# Design review: a minibinder for a Microbulbifer UPF0033 domain-containing protein

The binder covers a largely helical surface of its target, a UPF0033 domain-containing protein from Microbulbifer. Leucines and a phenylalanine give this surface a nonpolar character, alongside arginines and a proline-bearing loop. All structures and binding outcomes described here come from computational prediction, with none measured.

Target sequence: MTNSSGPATADIPAAGLRADVTVDARRLPCPQPLLLMRRALRQQAAGTVVEVLATDSGSWRDFHSFAQLSGTQLLRAEQRQDHYCYWLRASE

Starting binder, 63 residues: NNMSEAEVRRLFQRILEWLEELGAEEAIRRIKRLKRKYRDDPNAMLVLDAGEMIVEAAYAQAQ

Predicted starting complex, target first:
């Protein structure tokens, strides 16, 4: 496996990554994708994987900062053709 | 006397709560007060700067 990513918090291959919950925050301006994600994540049992869809490019900094500052695990961040996708794992 | 990792996490969550419950103007005011209190604590300042950036984006959107 030669696929490496930047200095993201976690880099899990797509084949092993499944979302239990999807939050669609596309077409919402920052910081709304982050706030919706935070609300959803707080409703989940530990270990739950939440997938967030966003289109505002500011979400990239918001989600990486959130993970770093909150201690929440950001499993993967992707820039797709027309949106961004973030996977986060709920912790205790 | 730097904030612990746990204290940083709690402060960041509190900032987001202020934004959601009290609105951006009140959240900004509280962040600025805390920046004065913690100006010599780099861990606190990191989280306060990040939080302020998020709250200011929300404020600008509402204008």
């Amino acid at each position: 496996m030669t696929n490496s990513s930047g200095p993201a918090t976690a880099d899990i291959p797509a084949a092993g990554l499944r979302a239990d919950v999807t939050v669609d925050a596309r077409r919402l301006p920052c910081p709304q994708p982050l706030l919706l994600m935070r609300r959803a994540l707080r409703q989940q049992a530990a270990g739950t994987v939440v997938e967030v869809l966003a289109t505002d490019s500011g979400s990239w900094r918001d989600f990486h900062s959130f993970a770093q500052l909150s201690g929440t695990q950001l499993l993967r961040a992707e820039q797709r053709q027309d949106h961004y996708c973030y996977w986060l794992r709920a912790s205790e | 006397n730097n904030m612990s990792e746990a204290e940083v996490r709690r402060l960041f969550q509190r900032i987001l709560e202020w934004l959601e419950e009290l609105g951006a103007e009140e959240a900004i005011r509280r962040i600025k007060r805390l920046k004065r209190k913690y100006r010599d604590d780099p861990n606190a300042m990191l989280v306060l700067d990040a939080g302020e950036m998020i709250v200011e984006a929300a404020y600008a959107q509402a204008q």

The starting binder engages through its first and third helices. On helix 1, Phe12, Leu16 and Leu19 lie across target Leu35, Arg38, Phe66 and Leu69, while binder Gln13, Glu17 and Glu20 make polar contacts with target Arg38. Helix 3 runs from target Leu69, past Arg61, to the loop holding Pro29 and Pro31.

Every mutation is in the binder. Each mutant is built from the best design so far and compared with it.

## p.Arg9Ala

With p.Arg9Ala, predicted binding is essentially unchanged. The arginine on helix 1 rests against target Ser70, and alanine does the same, suggesting that the long, charged side chain adds little here. The starting design stays in place.

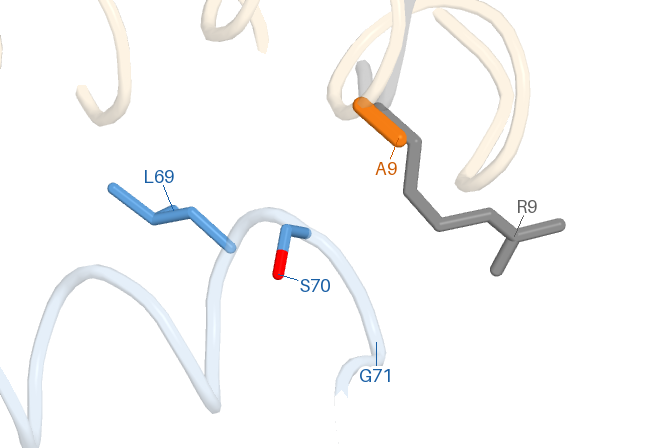
Close-up of p.Arg9Ala, with the old side chain in gray, the new one in orange, and target Leu69, Ser70 and Gly71 in blue. Only one of the repeated predictions is pictured each time, with dashes for its possible hydrogen bonds; the discussion ignores those that don't recur across predictions.

## p.Arg9His

The p.Arg9His mutant is predicted to bind far better. Histidine keeps the contact with target Ser70 and adds Leu69 and Gly71, so its compact ring may suit the end of this target helix. Elsewhere, binder Gln61 gains a hydrogen bond to target Gln32, and binder Val47 eases away from target Leu69. This becomes the best design so far.

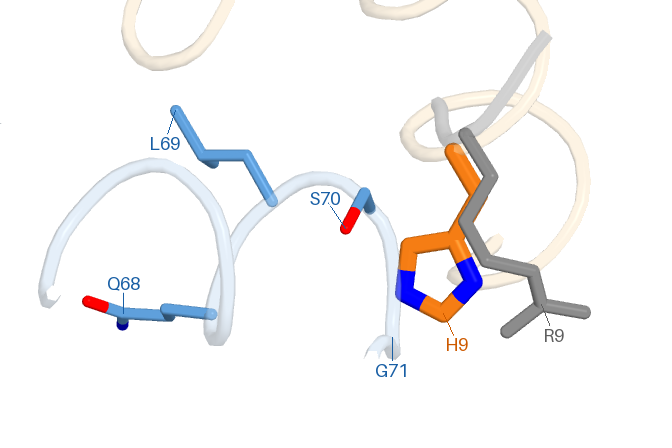
The p.Arg9His mutation beside target Gln68, Leu69, Ser70 and Gly71.

## p.Leu46Glu and p.Val47Ala

Combining p.Leu46Glu and p.Val47Ala improves predicted binding. Both original helix 3 residues only graze target Leu69. Binder Glu46 now lies against that leucine and hydrogen-bonds to target Gln68, while binder Ala47 remains marginal. The new hydrogen bond is a plausible contributor, but neither mutation is tested alone. Both are carried forward.

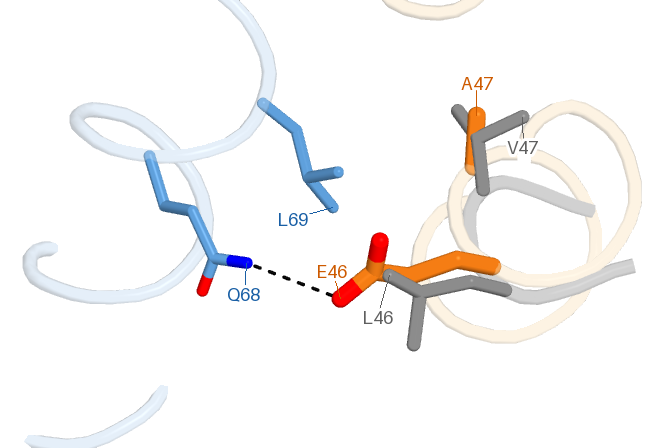
The p.Leu46Glu and p.Val47Ala mutations with target Gln68 and Leu69.

## p.Met53Ala

With p.Met53Ala, computed binding goes up sharply. Methionine on helix 3 presses against target Arg61, which alanine hardly reaches, and binder Gln61 also loses some packing against target Gln32. These lost contacts do not explain the gain. Ala53 joins His9, Glu46 and Ala47 in the best design so far.

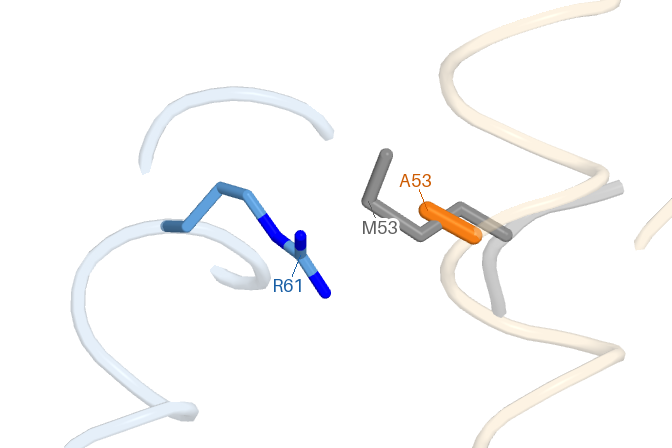
The p.Met53Ala mutation next to target Arg61.

## p.Val8Phe and p.His9Gln

The mutant carrying p.Val8Phe and p.His9Gln has much lower predicted affinity. Phenylalanine settles against target Leu69, which valine only brushes. Glutamine keeps target Ser70 but gives up Leu69 and Gly71, and the hydrogen bond from binder Glu46 to target Gln68 disappears. Losing the histidine ring may be costly, though the added bulk at position 8 could also matter. Neither mutation is kept.

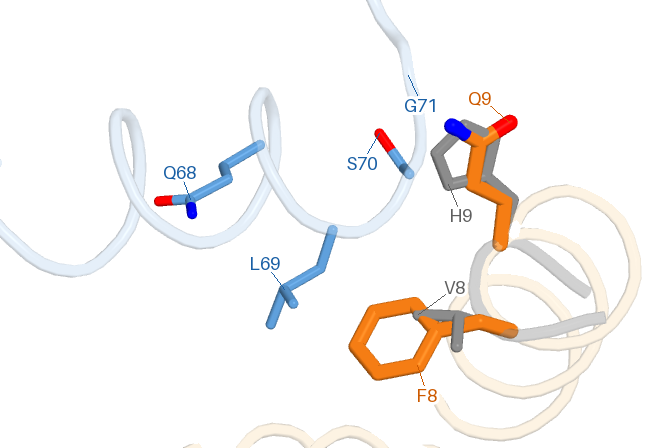
The p.Val8Phe and p.His9Gln mutations with target Gln68, Leu69, Ser70 and Gly71.

## p.Ala57Met

The p.Ala57Met mutation greatly reduces predicted binding. Alanine on helix 3 sits just within reach of target Cys30 and Pro31, whereas the methionine mutant cannot be placed reliably on the target. There may be too little room beside this loop for a long side chain. Alanine stays.

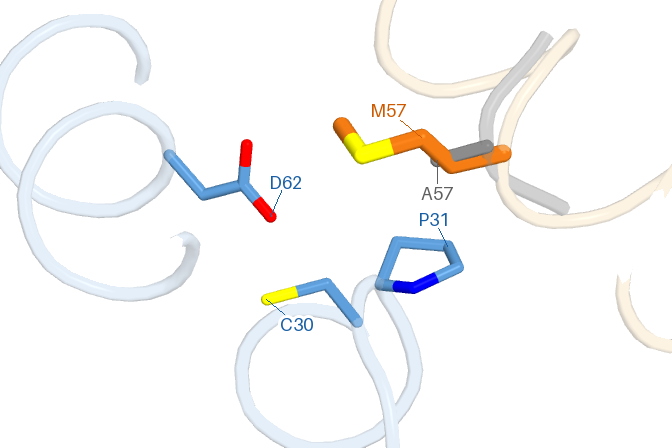
The p.Ala57Met mutation near target Cys30, Pro31 and Asp62.

## p.Gln13Trp and p.Leu19Tyr

With p.Gln13Trp and p.Leu19Tyr together, the design is predicted to bind worse. Glutamine hydrogen-bonds to target Arg38 and touches Ser70. Tryptophan spreads over target Arg38, Arg42, Phe66 and Ser70, with backbone-mediated hydrogen bonds to Arg38 and Ser70. Tyrosine, however, largely loses the leucine's contact with target Leu35.

On helix 3, Ala57 closes on target Pro31 while binder Gln61 loses its packing against target Pro29. Broader contact at one position does not ensure a better design, and the two effects cannot be separated. The pair is dropped.

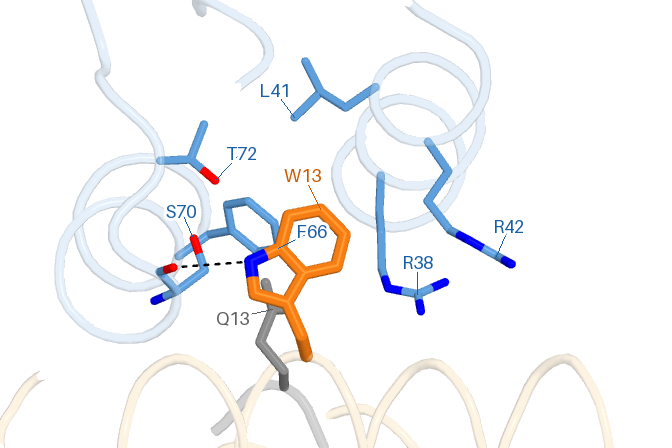
The p.Gln13Trp mutation among target Arg38, Leu41, Arg42, Phe66, Ser70 and Thr72.

## p.Phe12Ile

For p.Phe12Ile, computed binding goes down steeply. The phenylalanine on helix 1 nestles against target Phe66, Leu69 and Ser70, and with isoleucine no dependable complex emerges. Isoleucine is also hydrophobic, but its shorter, branched shape probably cannot replace a flat ring. The mutation is not kept.

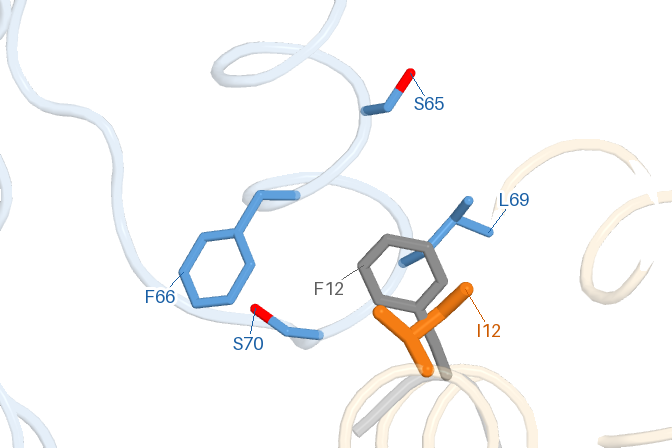
The p.Phe12Ile mutant overlaid on the earlier design's pose, with target Ser65, Phe66, Leu69 and Ser70.

## p.Phe12Leu

Predicted affinity for p.Phe12Leu is much lower. Phenylalanine's packing around target Phe66 and Leu69 gives way to an uncertain placement of the binder. Leucine suits helices well, so the likelier problem is the missing size and shape of the aromatic ring. Phenylalanine is retained.

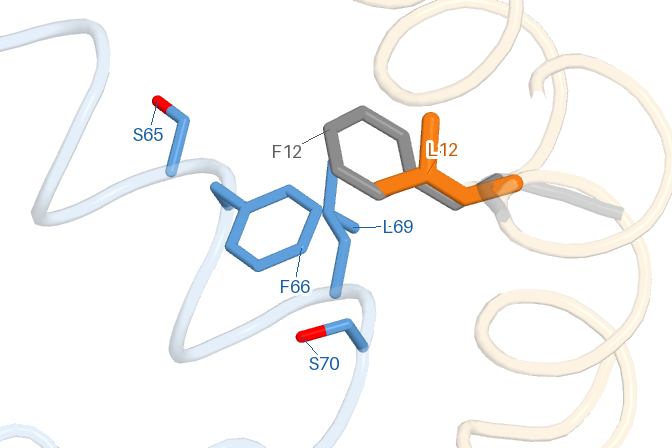
The p.Phe12Leu mutation with target Ser65, Phe66, Leu69 and Ser70.

## p.Glu20Arg

The p.Glu20Arg mutant is predicted to bind far worse. In the best design so far, this helix 1 glutamate lies against target Leu35 and forms salt bridges with target Arg38 and Arg42. The mutant adopts a different pose, with its new arginine against target Leu69. Repulsion between positive charges plausibly disfavors the original arrangement, and the mutation is set aside.

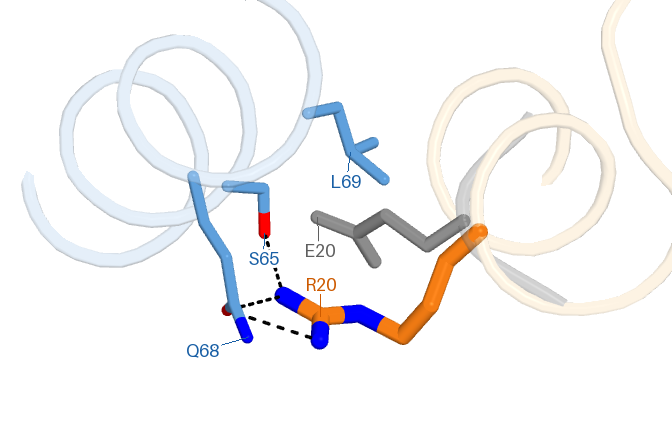
The p.Glu20Arg mutation with target Ser65, Gln68 and Leu69, the earlier binder overlaid on the mutant's pose.

## p.Leu16Val

With p.Leu16Val, predicted binding is strongly reduced. Leucine on helix 1 spans target Arg38 and Phe66, but the shorter valine reaches only the arginine. Binder Glu17 gains a salt bridge to target Arg38, which apparently cannot make up for the missing nonpolar contact. Leucine stays.

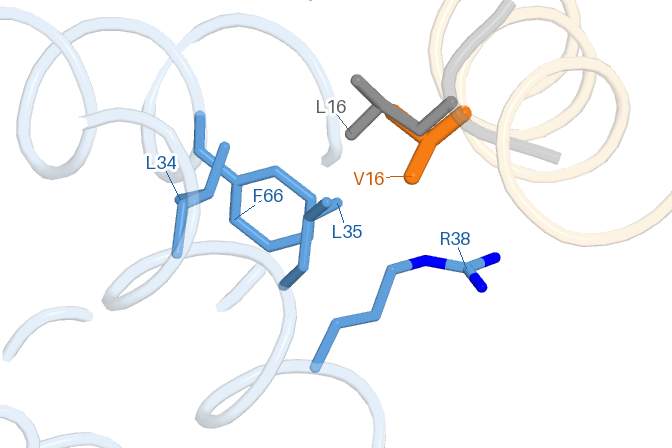
The p.Leu16Val mutation beside target Leu34, Leu35, Arg38 and Phe66.

## p.Ile54Lys

The p.Ile54Lys mutation gives far lower predicted affinity. Isoleucine on helix 3 fits against target Pro31 and Leu34, while the lysine mutant has no well-defined position on the target. Burying a charge against these nonpolar residues is likely unfavorable. The best design so far is unaltered.

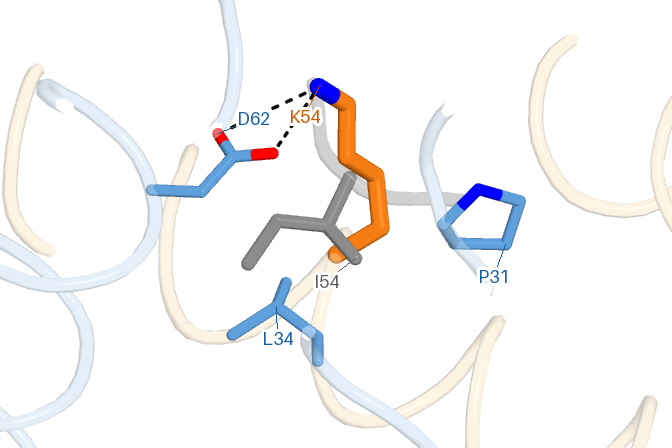
The p.Ile54Lys mutation near target Pro31, Leu34 and Asp62.

## p.Leu16Gln

Computed binding for p.Leu16Gln goes down sharply. The binder sits differently, and in place of leucine's contacts with target Arg38 and Phe66, glutamine merely skims target Arg61 and Asp62. Taken with the valine mutant, this suggests that position 16 needs both reach and a nonpolar tip. The mutation is discarded.

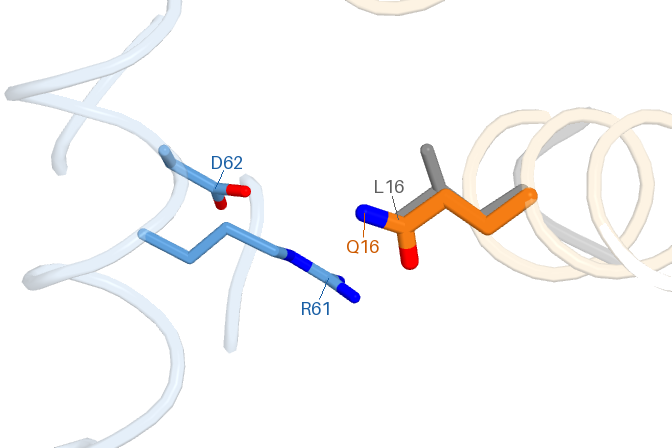
The p.Leu16Gln mutation with target Arg61 and Asp62, the earlier binder overlaid on the mutant's pose.

## p.Phe12Val

The p.Phe12Val mutant is predicted to bind much worse and is not kept. Its placement is too uncertain to assign contacts. Valine is smaller than either isoleucine or leucine, and presumably leaves unfilled the space that the ring occupies beside target Phe66 and Leu69.

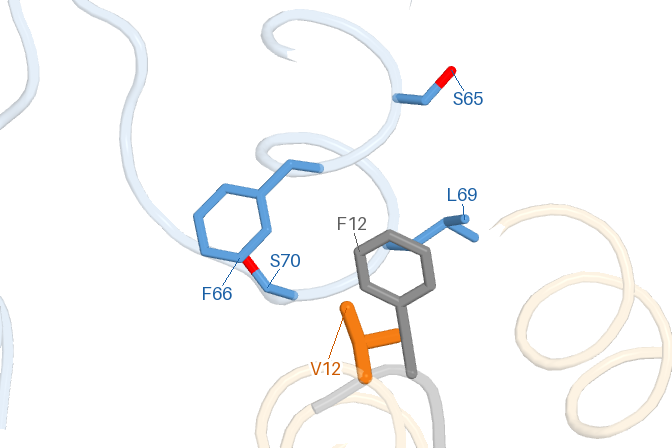
The p.Phe12Val mutation beside target Ser65, Phe66, Leu69 and Ser70.

## p.Phe12Asn and p.Gln13Tyr

Pairing p.Phe12Asn with p.Gln13Tyr greatly reduces predicted binding. The pair removes both the ring against target Phe66 and the amide that hydrogen-bonds to target Arg38, and no reliable complex results. The other position 12 mutants suggest that losing phenylalanine could be enough, leaving tyrosine's own effect unknown. Neither is carried forward.

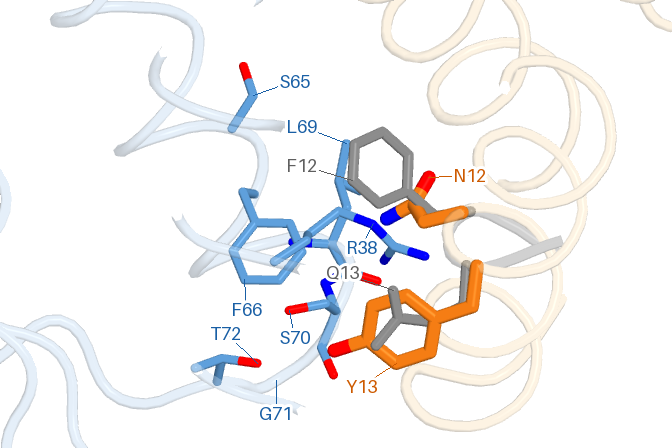
The p.Phe12Asn and p.Gln13Tyr mutant overlaid on the earlier design's pose, with target residues including Arg38, Phe66, Leu69 and Ser70.

## p.Glu20Gln

With p.Glu20Gln, predicted affinity is far lower. Glutamine is close to glutamate in size but cannot form its salt bridges to target Arg38 and Arg42, and the binder's position becomes uncertain. This points to the negative charge itself as the important feature. Glutamate is retained.

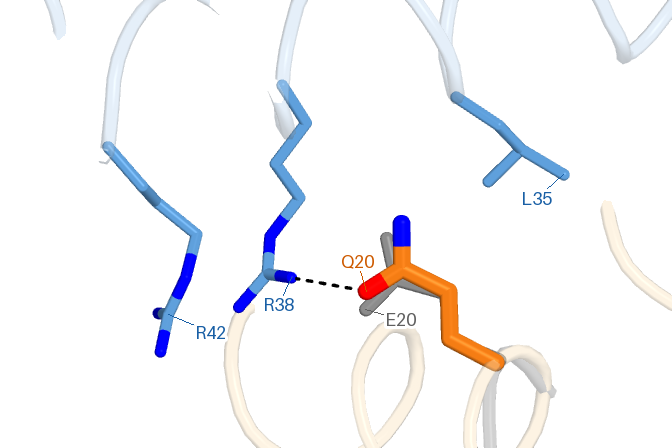
The p.Glu20Gln mutation with target Leu35, Arg38 and Arg42.

## p.Ala53Arg

The p.Ala53Arg mutation leaves predicted binding about the same. Where alanine hardly meets target Arg61, arginine lies against it, bringing like charges close. Binder Glu17 also gains a salt bridge to target Arg38, so favorable and unfavorable effects may cancel. Since a long side chain is tolerated, size alone cannot explain alanine's advantage over methionine. Alanine stays.

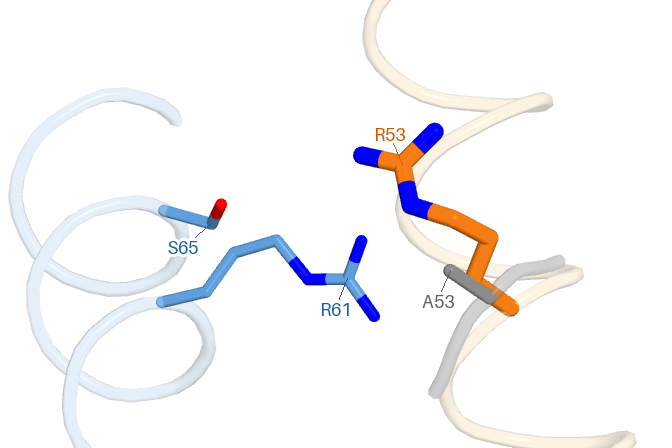
The p.Ala53Arg mutation next to target Arg61 and Ser65.

## p.His9Leu and p.Ala58Trp

The mutant with p.His9Leu and p.Ala58Trp is predicted to bind far worse. Beforehand, histidine covers target Leu69, Ser70 and Gly71, and alanine on helix 3 touches target Pro31. Afterwards, no trustworthy arrangement is found. Loss of the histidine's fit, crowding at the proline, or both could be responsible. Neither mutation is kept.

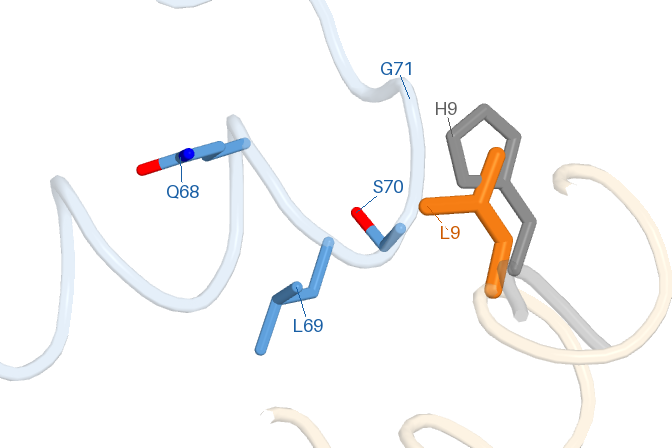
The p.His9Leu mutation beside target Gln68, Leu69, Ser70 and Gly71.

## p.Val8Ala and p.Glu20Ala

With p.Val8Ala and p.Glu20Ala, computed binding goes down steeply. Valine has only a glancing contact with target Leu69, whereas glutamate pairs with target Arg38 and Arg42. The mutant cannot be positioned with confidence. The other position 20 mutants make the lost charge the likelier cause, although p.Val8Ala is not tested alone. Both are set aside.

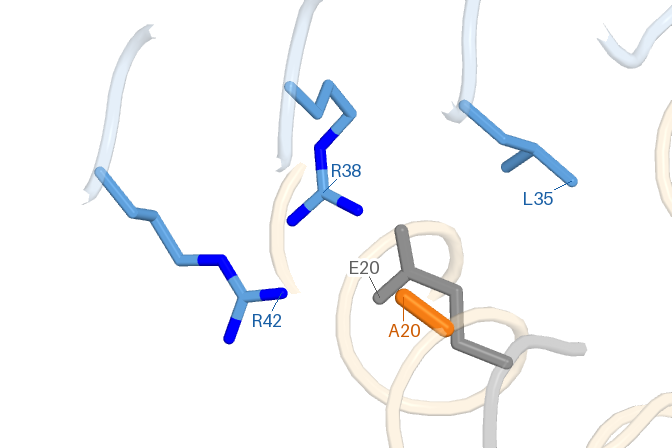
The p.Glu20Ala mutation near target Leu35, Arg38 and Arg42.

## The best design and what the target wants

The best design overall carries p.Arg9His, p.Leu46Glu, p.Val47Ala and p.Met53Ala. It is predicted to bind far better than the starting binder, and its interface is modelled with confidence.

Final sequence: NNMSEAEVHRLFQRILEWLEELGAEEAIRRIKRLKRKYRDDPNAMEALDAGEAIVEAAYAQAQ

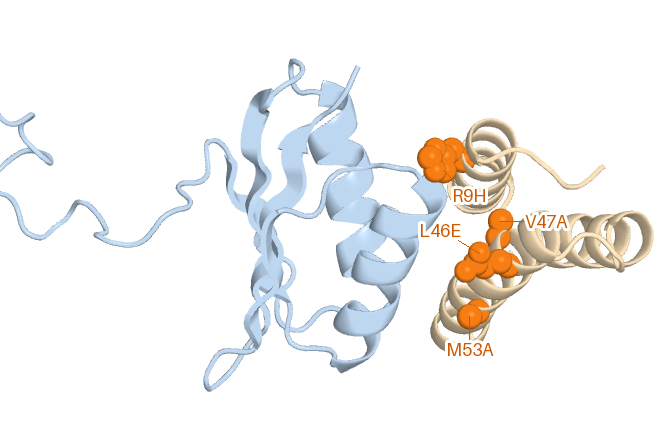
The whole final complex, with the target in pale blue, the binder in pale orange, and the side chains that differ from the start as orange spheres.

On binder helix 1, the predictions favor phenylalanine at position 12 and leucine at 16, both against target Phe66. They also favor a negatively charged glutamate at 20, facing target Arg38 and Arg42, and histidine at 9, against target Leu69 through Gly71. Binder Gln13 and Leu19 complete this face, though their individual importance is untested.

On helix 3, the predictions favor a nonpolar residue such as isoleucine at 54, against target Pro31 and Leu34. Binder Glu46 and Ala47 are favored as a pair, with the glutamate reaching target Gln68. Alanine or arginine is preferred to methionine at 53, and a small residue appears to suit 57, beside the target loop that binder Ala58 and Gln61 also touch.

The changes to avoid in the binder, according to these predictions, are aliphatic replacements for Phe12, a shorter or polar side chain at 16, a neutral or positive one at 20, lysine at 54, and methionine at 53 or 57.